Biochemist: The target is a DUF433 domain-containing protein from Cyanophyceae. What is the site like?

Structural biologist: It is mostly helical, with some strand and loop, and mixes aromatic, polar and charged side chains. Every structure and binding outcome here is predicted, not measured.

Biochemist: The target sequence is: MQLEDYFNFLAPNDIRLKGTRVGIETILYDFIHRARTPEEIAQTYPSLTLEQVYATILYYLHNKEAFSKYLADWLEWNHQQVKAQQLNPSPTAIRMRKLRAEQRKKINHAQVSSR

The starting design, a 94-residue minibinder, is: MSELKKELKAKYGLFNNLLFRVRRRAEETGKEISEEDEEEIEEGMEEFEKAAAKVLKEESEEEAEVFEEFLQNLSDEEKAEALLELVKMYFFDQ

Predicted starting complex, target first:
């Protein structure tokens, strides 16, 4: 069994664990940047086996330079998503905020009234 | 954090990462998102939505019903925006 047999290589920037929708960046971010153990990662994503988590980490360690770009591009994309949402929330996001605030007011008022 | 909120955070992460990979691939190739990718996004969004509904229902049945009605007439893109905003309210806005 080759280490690559754990993965579906859909594109250079789209590598997933076989039998799952989980991309390797999900595991690698938790391992590298959040300092999570393989066991903690497997607990976070119940569809993954511990073997799959270790295989992903091992594959990364064998291919560090190739995956540094993969991870950097992923991190930049997330940073831009967060920044865009903070600066320019969509009309739907604004409506969702208002709806949630209105529902929380109704719940709080009903709880006080029923006491 | 409840087990349902832990599940919601995991489903959010998986959906967000799937969108990243699919959109990036489409940009690099200059091609439209494939039918297979659209199906995976829809399935991932459905799982994300179900996890959000469980969290809302645990807190308030009425709130869960209102949220589901809000989603019914949204496009897939608008639905994703609403779900992502909900996650921000739970996990990033203190």
């Amino acid at each position: 069994m080759q280490l690559e047999d754990y993965f579906n290589f859909l594109a250079p920037n789209d590598i997933r664990l076989k039998g799952t929708r989980v991309g390797i960046e999900t595991i690698l971010y938790d391992f590298i940047h959040r300092a999570r153990t393989p066991e903690e990662i497997a607990q976070t994503y119940p569809s993954l086996t511990l073997e799959q988590v270790y295989a992903t980490i091992l594959y990364y360690l064998h291919n560090k330079e190739a995956f540094s770009k993969y991870l950097a591009d992923w991190l930049e994309w997330n940073h831009q998503q967060v920044k865009a949402q903070q600066l320019n929330p969509s009309p739907t996001a604004i409506r969702m905020r208002k709806l949630r605030a209105e529902q929380r007011k109704k719940i709080n008022h009903a709880q006080v009234s029923s006491r | 954090m409840s087990e349902l909120k832990k599940e919601l955070k995991a489903k959010y992460g998986l959906f967000n990462n799937l969108l990243f990979r699919v959109r990036r691939r489409a940009e690099e190739t200059g091609k439209e998102i494939s039918e297979e990718d659209e199906e995976e996004i829809e399935e991932g969004m459905e799982e994300f939505e179900k996890a959000a509904a469980k969290v809302l229902k645990e807190e308030s049945e009425e709130e869960a019903e209102v949220f589901e009605e809000f989603l019914q007439n949204l496009s897939d893109e608008e639905k994703a925006e609403a779900l992502l905003e909900l996650v921000k309210m739970y996990f990033f806005d203190q």

One variant has tyrosine in place of binder Arg21, which salt-bridges target Asp14 and Glu25, and lysine in place of Glu85, which pairs with target Arg97. How does it compare with the start?

Structural biologist: It is predicted to bind far worse, with no reliable docking. Tyrosine lacks the charge those acids favor, and lysine would repel Arg97, so either could be responsible.

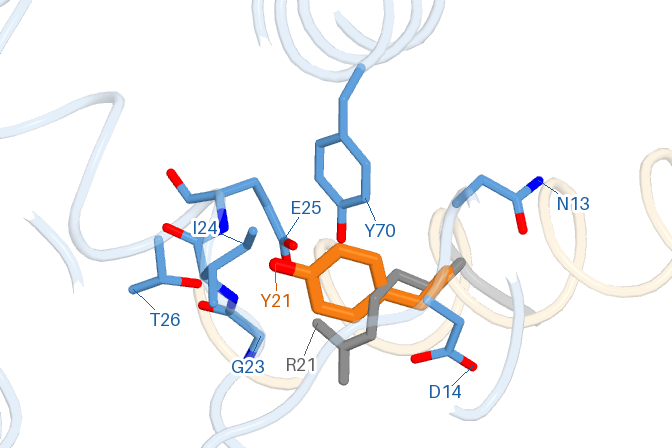
Tyrosine in place of Arg21, overlaid on the earlier pose near target Asp14 and Glu25, with the old side chain gray, the new orange and target residues blue. These views use one predicted model apiece and draw its polar contacts as dashes; the description keeps to bonds found in a majority of the models.

Biochemist: Binder Asn16 touches target Trp77 and hydrogen-bonds to Asn78, while binder Phe67 rests on target Met96. Any penalty from valine in place of Asn16 and tyrosine in place of Phe67?

Structural biologist: Yes, a large predicted one, and the pose becomes uncertain. Valine cannot make that hydrogen bond, though this pair alone cannot assign blame.

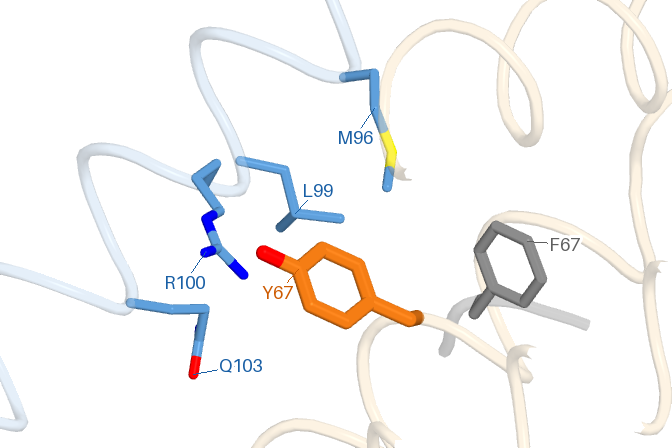
Tyrosine in place of Phe67, with target Met96, Leu99, Arg100 and Gln103.

Biochemist: Would the binder hold more firmly with glutamine in place of Leu56 and threonine in place of Glu78? The originals only graze target Arg100 and Thr92, respectively.

Structural biologist: No, less firmly in the prediction, with no dependable pose. Such faint contacts don't explain the loss.

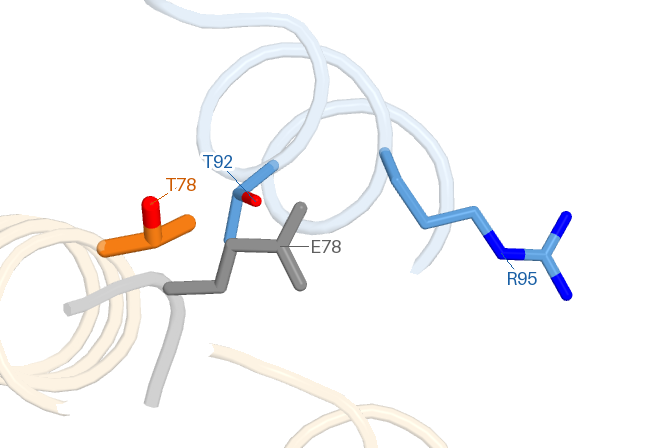
Threonine in place of Glu78, with target Thr92 and Arg95.

Biochemist: Binder Glu28 hydrogen-bonds to target Asn13, and binder Glu47 pairs with target Arg21. Would aspartate in place of Glu28 and methionine in place of Glu47 destabilise the complex?

Structural biologist: Yes, it is likely destabilised, and its arrangement is unclear. Aspartate may fall short of Asn13, and methionine cannot form a salt bridge.

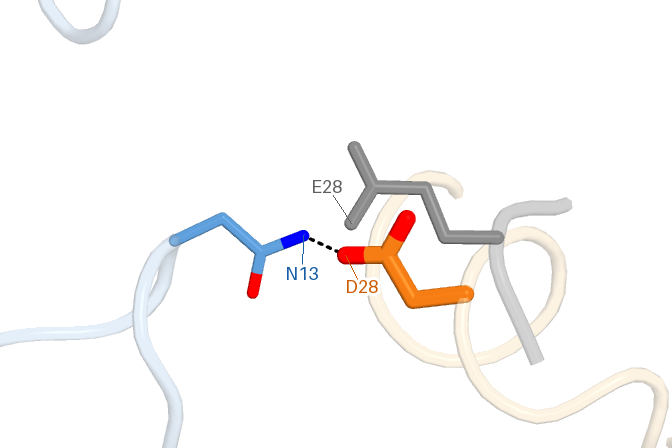
Aspartate in place of Glu28, with target Asn13.

Biochemist: Tighter or looser with isoleucine in place of both binder Arg25, which pairs with target Asp14, and Glu78, beside target Thr92?

Structural biologist: Much looser, by prediction, with no settled pose. Losing the charge opposite Asp14 may matter, but both variants replacing Glu78 fare poorly, so that mutation is suspect too.

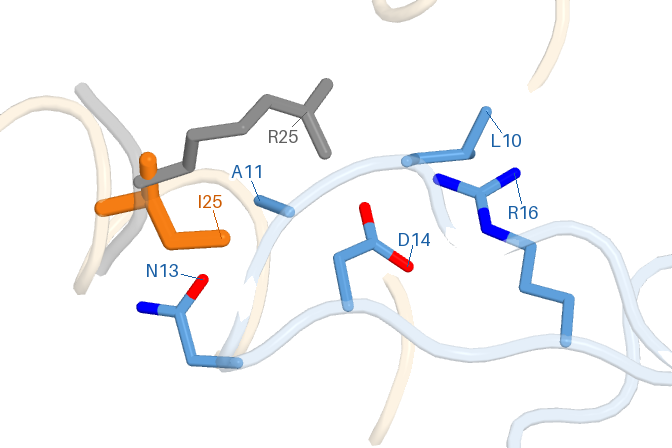
Isoleucine in place of Arg25, overlaid on the earlier pose near target Asp14 and Arg16.

Biochemist: Take proline in place of binder Glu3, which has no lasting contact, and lysine in place of Arg21, between target Asp14 and Glu25. How does that compare?

Structural biologist: It is predicted to bind far better and becomes the working design. Lys21 keeps both salt bridges and packs against target Trp74, while Pro3 makes no lasting contact. A slimmer positive group may fit this acidic spot better, though proline could contribute indirectly.

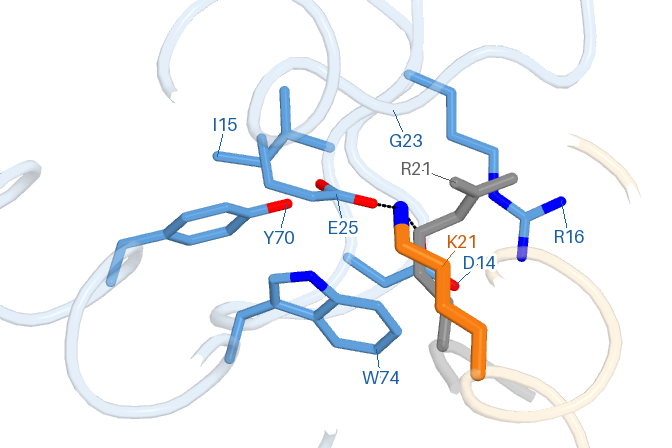
Lysine in place of Arg21, with target Asp14, Glu25 and Trp74.

Biochemist: Binder Glu63 pairs with target Arg100 and Arg104, and binder Lys88 brushes target Gln85 and Gln86. Any penalty from aspartate in place of Glu63 and asparagine in place of Lys88?

Structural biologist: Yes, the models show a penalty. Asp63 keeps Arg100 and hydrogen-bonds to target Gln103 but loses Arg104, while Asn88 makes no consistent contact. The shorter acid may not span both arginines.

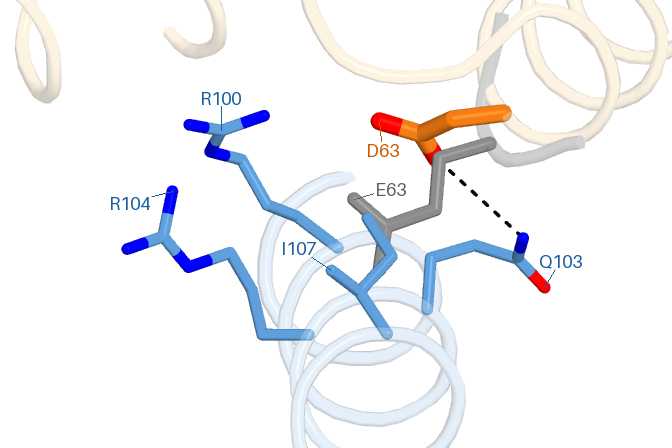
Aspartate in place of Glu63, with target Arg100, Gln103 and Arg104.

Biochemist: Would the hold be firmer with asparagine in place of binder Glu62, which grazes target Gln103, and histidine in place of Phe67, on target Met96?

Structural biologist: No, it is predicted to be far weaker. Asn62 loses contact, and His67 only skims Met96 and its neighbours. A smaller, more polar ring probably covers this greasy patch poorly, though the lost acid may also count.

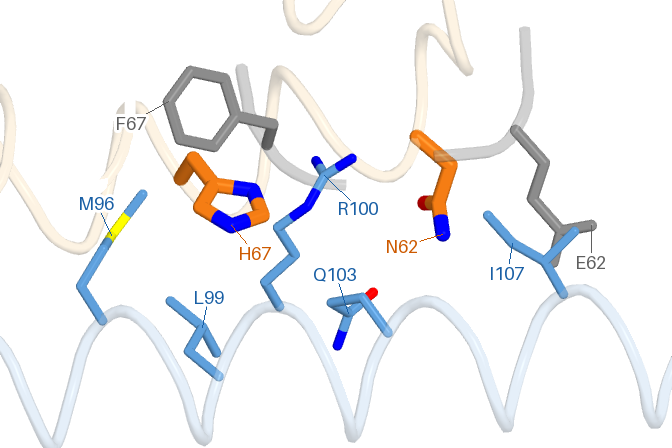
Histidine in place of Phe67 and asparagine in place of Glu62, with target Met96, Leu99 and Gln103.

Biochemist: Binder Arg24 touches target Trp77 and hydrogen-bonds to the Asn13 backbone, and binder Glu85 pairs with target Arg97. Would leucine in place of each destabilise the complex?

Structural biologist: Yes, severely in the models, which find no convincing pose. Leucine can make neither polar interaction. Both variants lacking Glu85 fare badly, suggesting its charge matters, though neither isolates it.

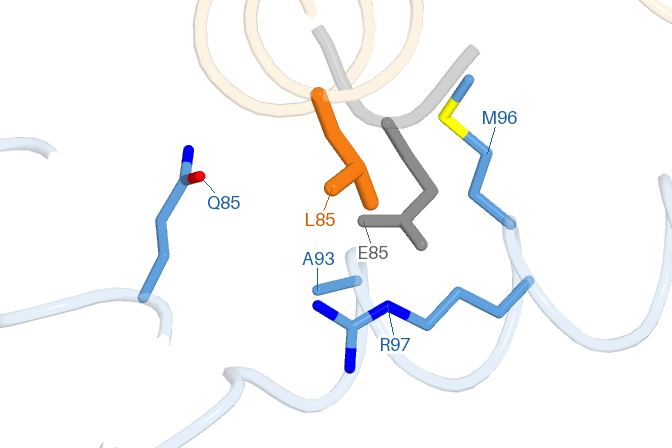
Leucine in place of Glu85, with target Ala93, Met96 and Arg97.

Biochemist: Tighter or looser with glutamine in place of binder Leu84, which brushes target Gln85, and isoleucine in place of Tyr90, now without a stable contact?

Structural biologist: Tighter, as computed, so this becomes the working design. Gln84 hydrogen-bonds to Gln85, and Ile90 grazes target Arg100. Binder Arg24 also gains a salt bridge to target Asp73. Matching one amide with another plausibly helps.

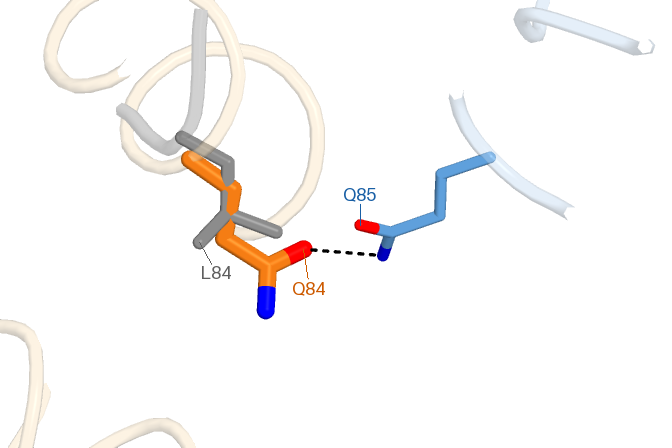
Glutamine in place of Leu84, with target Gln85.

Biochemist: Binder Glu40 lies against target Arg21, and binder Met89 against target Met96, Arg97 and Arg100. How does a variant with aspartate in place of Glu40 and leucine in place of Met89 compare?

Structural biologist: It is predicted to bind better, and both mutations join the working design. Asp40 still meets Arg21, and Leu89 keeps the two arginines but leaves Met96. Binder Lys9 also no longer sits near target Arg34, perhaps easing repulsion, but the contacts offer no clear explanation.

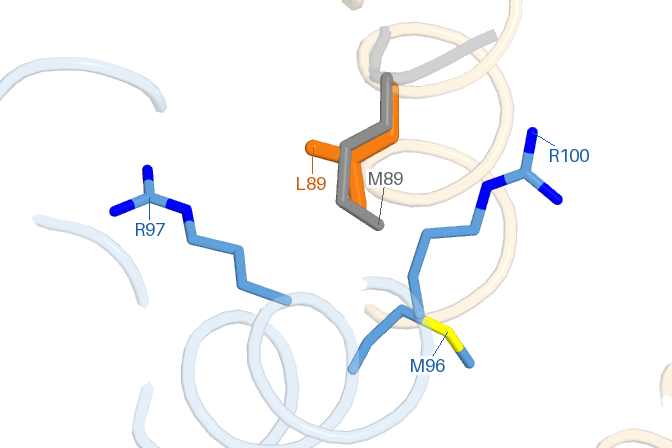
Leucine in place of Met89, with target Met96, Arg97 and Arg100.

Biochemist: Any penalty from arginine in place of binder Ala10, which touches target Tyr45, and asparagine in place of Gln94, which has no regular partner?

Structural biologist: None predicted, and no bonus either, so neither is kept. Arg10 retains Tyr45 and hydrogen-bonds to the target's Thr44 backbone, while Asn94 stays unpartnered. An exposed hydrogen bond may gain little over bonding to water.

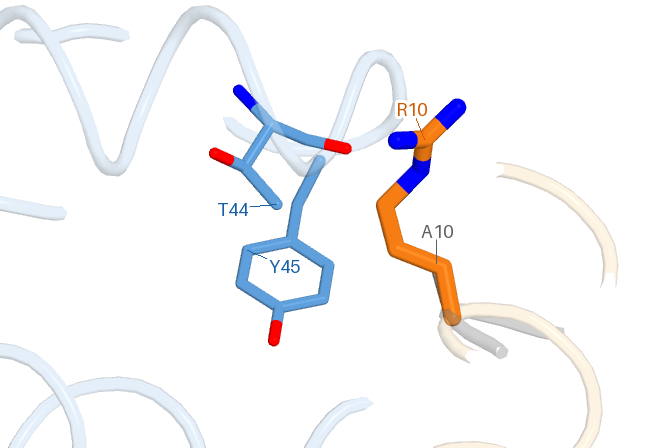
Arginine in place of Ala10, with target Thr44 and Tyr45.

Biochemist: Would the binder hold more firmly with alanine in place of Lys57, which makes no steady contact, and tyrosine in place of Phe67, on target Met96?

Structural biologist: No, about as firmly in the models, and the working design stands. Ala57 stays uninvolved. Tyr67 adds packing with target Leu99, Arg100 and Gln103 and hydrogen-bonds to Arg100, but binder Glu63 loses target Arg104, perhaps cancelling any gain. Tyrosine seems tolerable here, which casts suspicion on valine in place of Asn16 earlier, although the background differs.

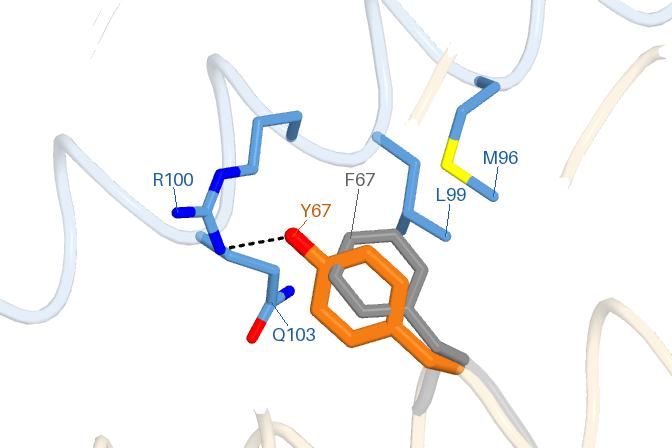
Tyrosine in place of Phe67, with target Met96, Leu99, Arg100 and Gln103.

Biochemist: Binder Phe20 packs against target Trp74, Gln81 and Gln85, and binder Leu89 against target Arg97 and Arg100. Would alanine in place of Phe20 and phenylalanine in place of Leu89 destabilise the complex?

Structural biologist: Yes, it is likely much less stable. Ala20 keeps only Trp74, probably leaving a gap. Phe89 retains both arginines, but binder Glu59 loses its salt bridges, so the added bulk may also hurt.

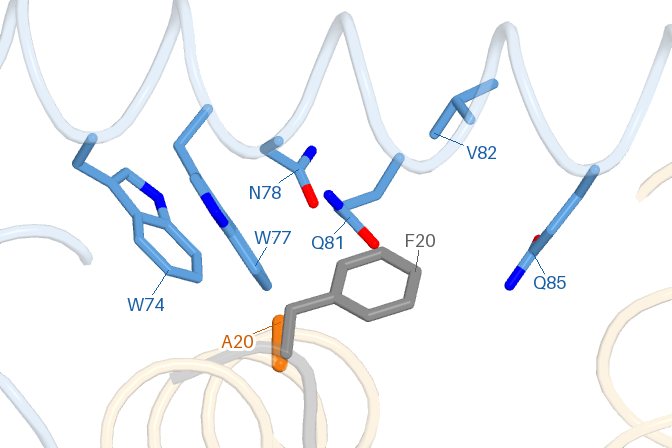
Alanine in place of Phe20, with target Trp74, Trp77, Gln81 and Gln85.

Biochemist: Binder Asn17 hydrogen-bonds to target Thr26 and touches Trp74, while binder Glu62 now pairs with target Lys106. Tighter or looser with histidine in place of Asn17 and aspartate in place of Glu62?

Structural biologist: Far looser, the predictions say, with no trustworthy pose. Histidine may crowd the space an amide fits, and aspartate may not reach Lys106.

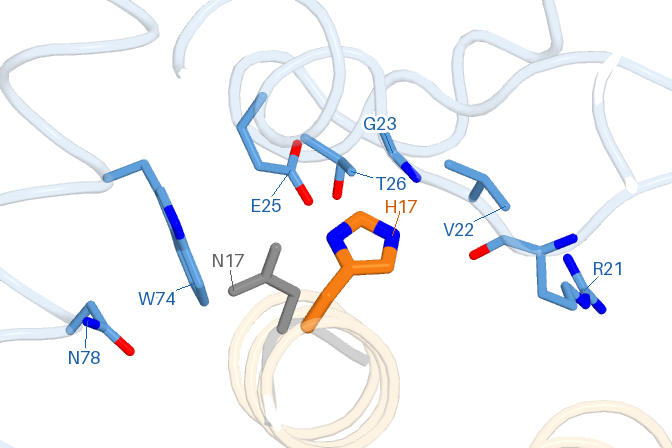
Histidine in place of Asn17, overlaid on the earlier pose near target Glu25, Thr26 and Trp74.

Biochemist: Binder Glu27 grazes target Trp77, and binder Glu59 pairs with target Arg100 and Arg104. How does a variant with methionine in place of Glu27 and arginine in place of Glu59 compare?

Structural biologist: It is predicted to bind worse. Met27 packs against Trp77, but Arg59 faces two like charges, and binder Arg24 loses target Asp73. Repulsion probably outweighs the added packing.

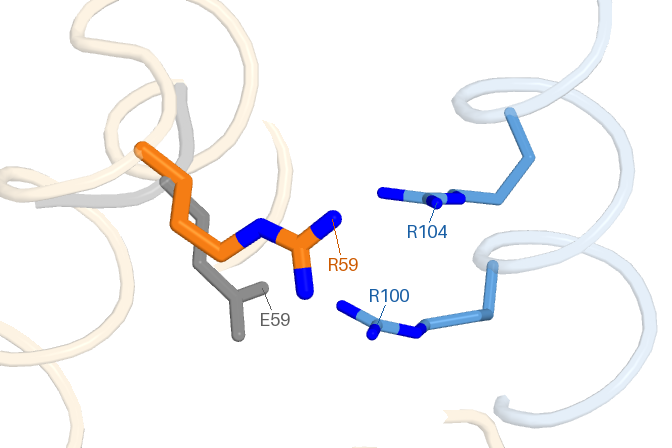
Arginine in place of Glu59, with target Arg100 and Arg104.

Biochemist: Which design is best overall?

Structural biologist: The one carrying Pro3, Lys21, Asp40, Gln84, Leu89 and Ile90. It is predicted to bind far better than the start, with a confidently modelled interface.

Its sequence is: MSPLKKELKAKYGLFNNLLFKVRRRAEETGKEISEEDEEDIEEGMEEFEKAAAKVLKEESEEEAEVFEEFLQNLSDEEKAEALQELVKLIFFDQ

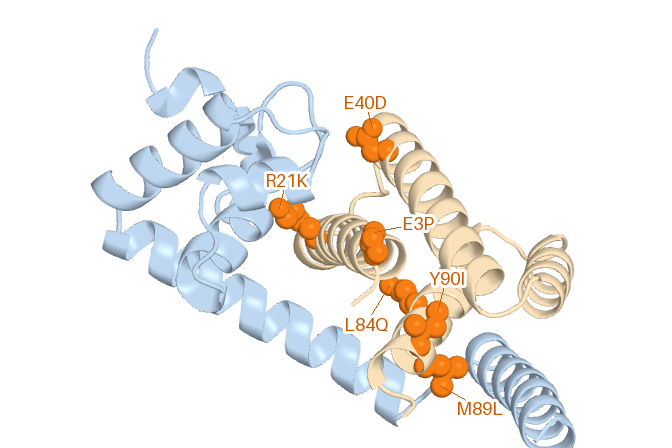
The final complex, with the target pale blue, the binder pale orange and side chains differing from the start as orange spheres.

Biochemist: What does this target want from a binder?

Structural biologist: The mutations all come in pairs, so individual preferences are inferences. On the binder's first helix, the predictions favor positive charges facing the target's acids: Lys21 and Arg25 toward Asp14, Lys21 also toward Glu25, and Arg24 toward Asp73. Alongside them, they favor a small amide at 17 for target Thr26 and a large ring at 20 against target Trp74.

Along the target's last helix, they favor long acids at binder positions 59, 62, 63 and 85, facing Arg97, Arg100, Arg104 and Lys106. Binder Phe67 and Phe70 cover the greasy patch around target Met96, with leucine suiting 89 and glutamine at 84 meeting target Gln85. They disfavor reversing or removing those charges, shortening the acids at 28, 62 and 63, shrinking the rings at 20 and 67, and replacing Asn17 with histidine.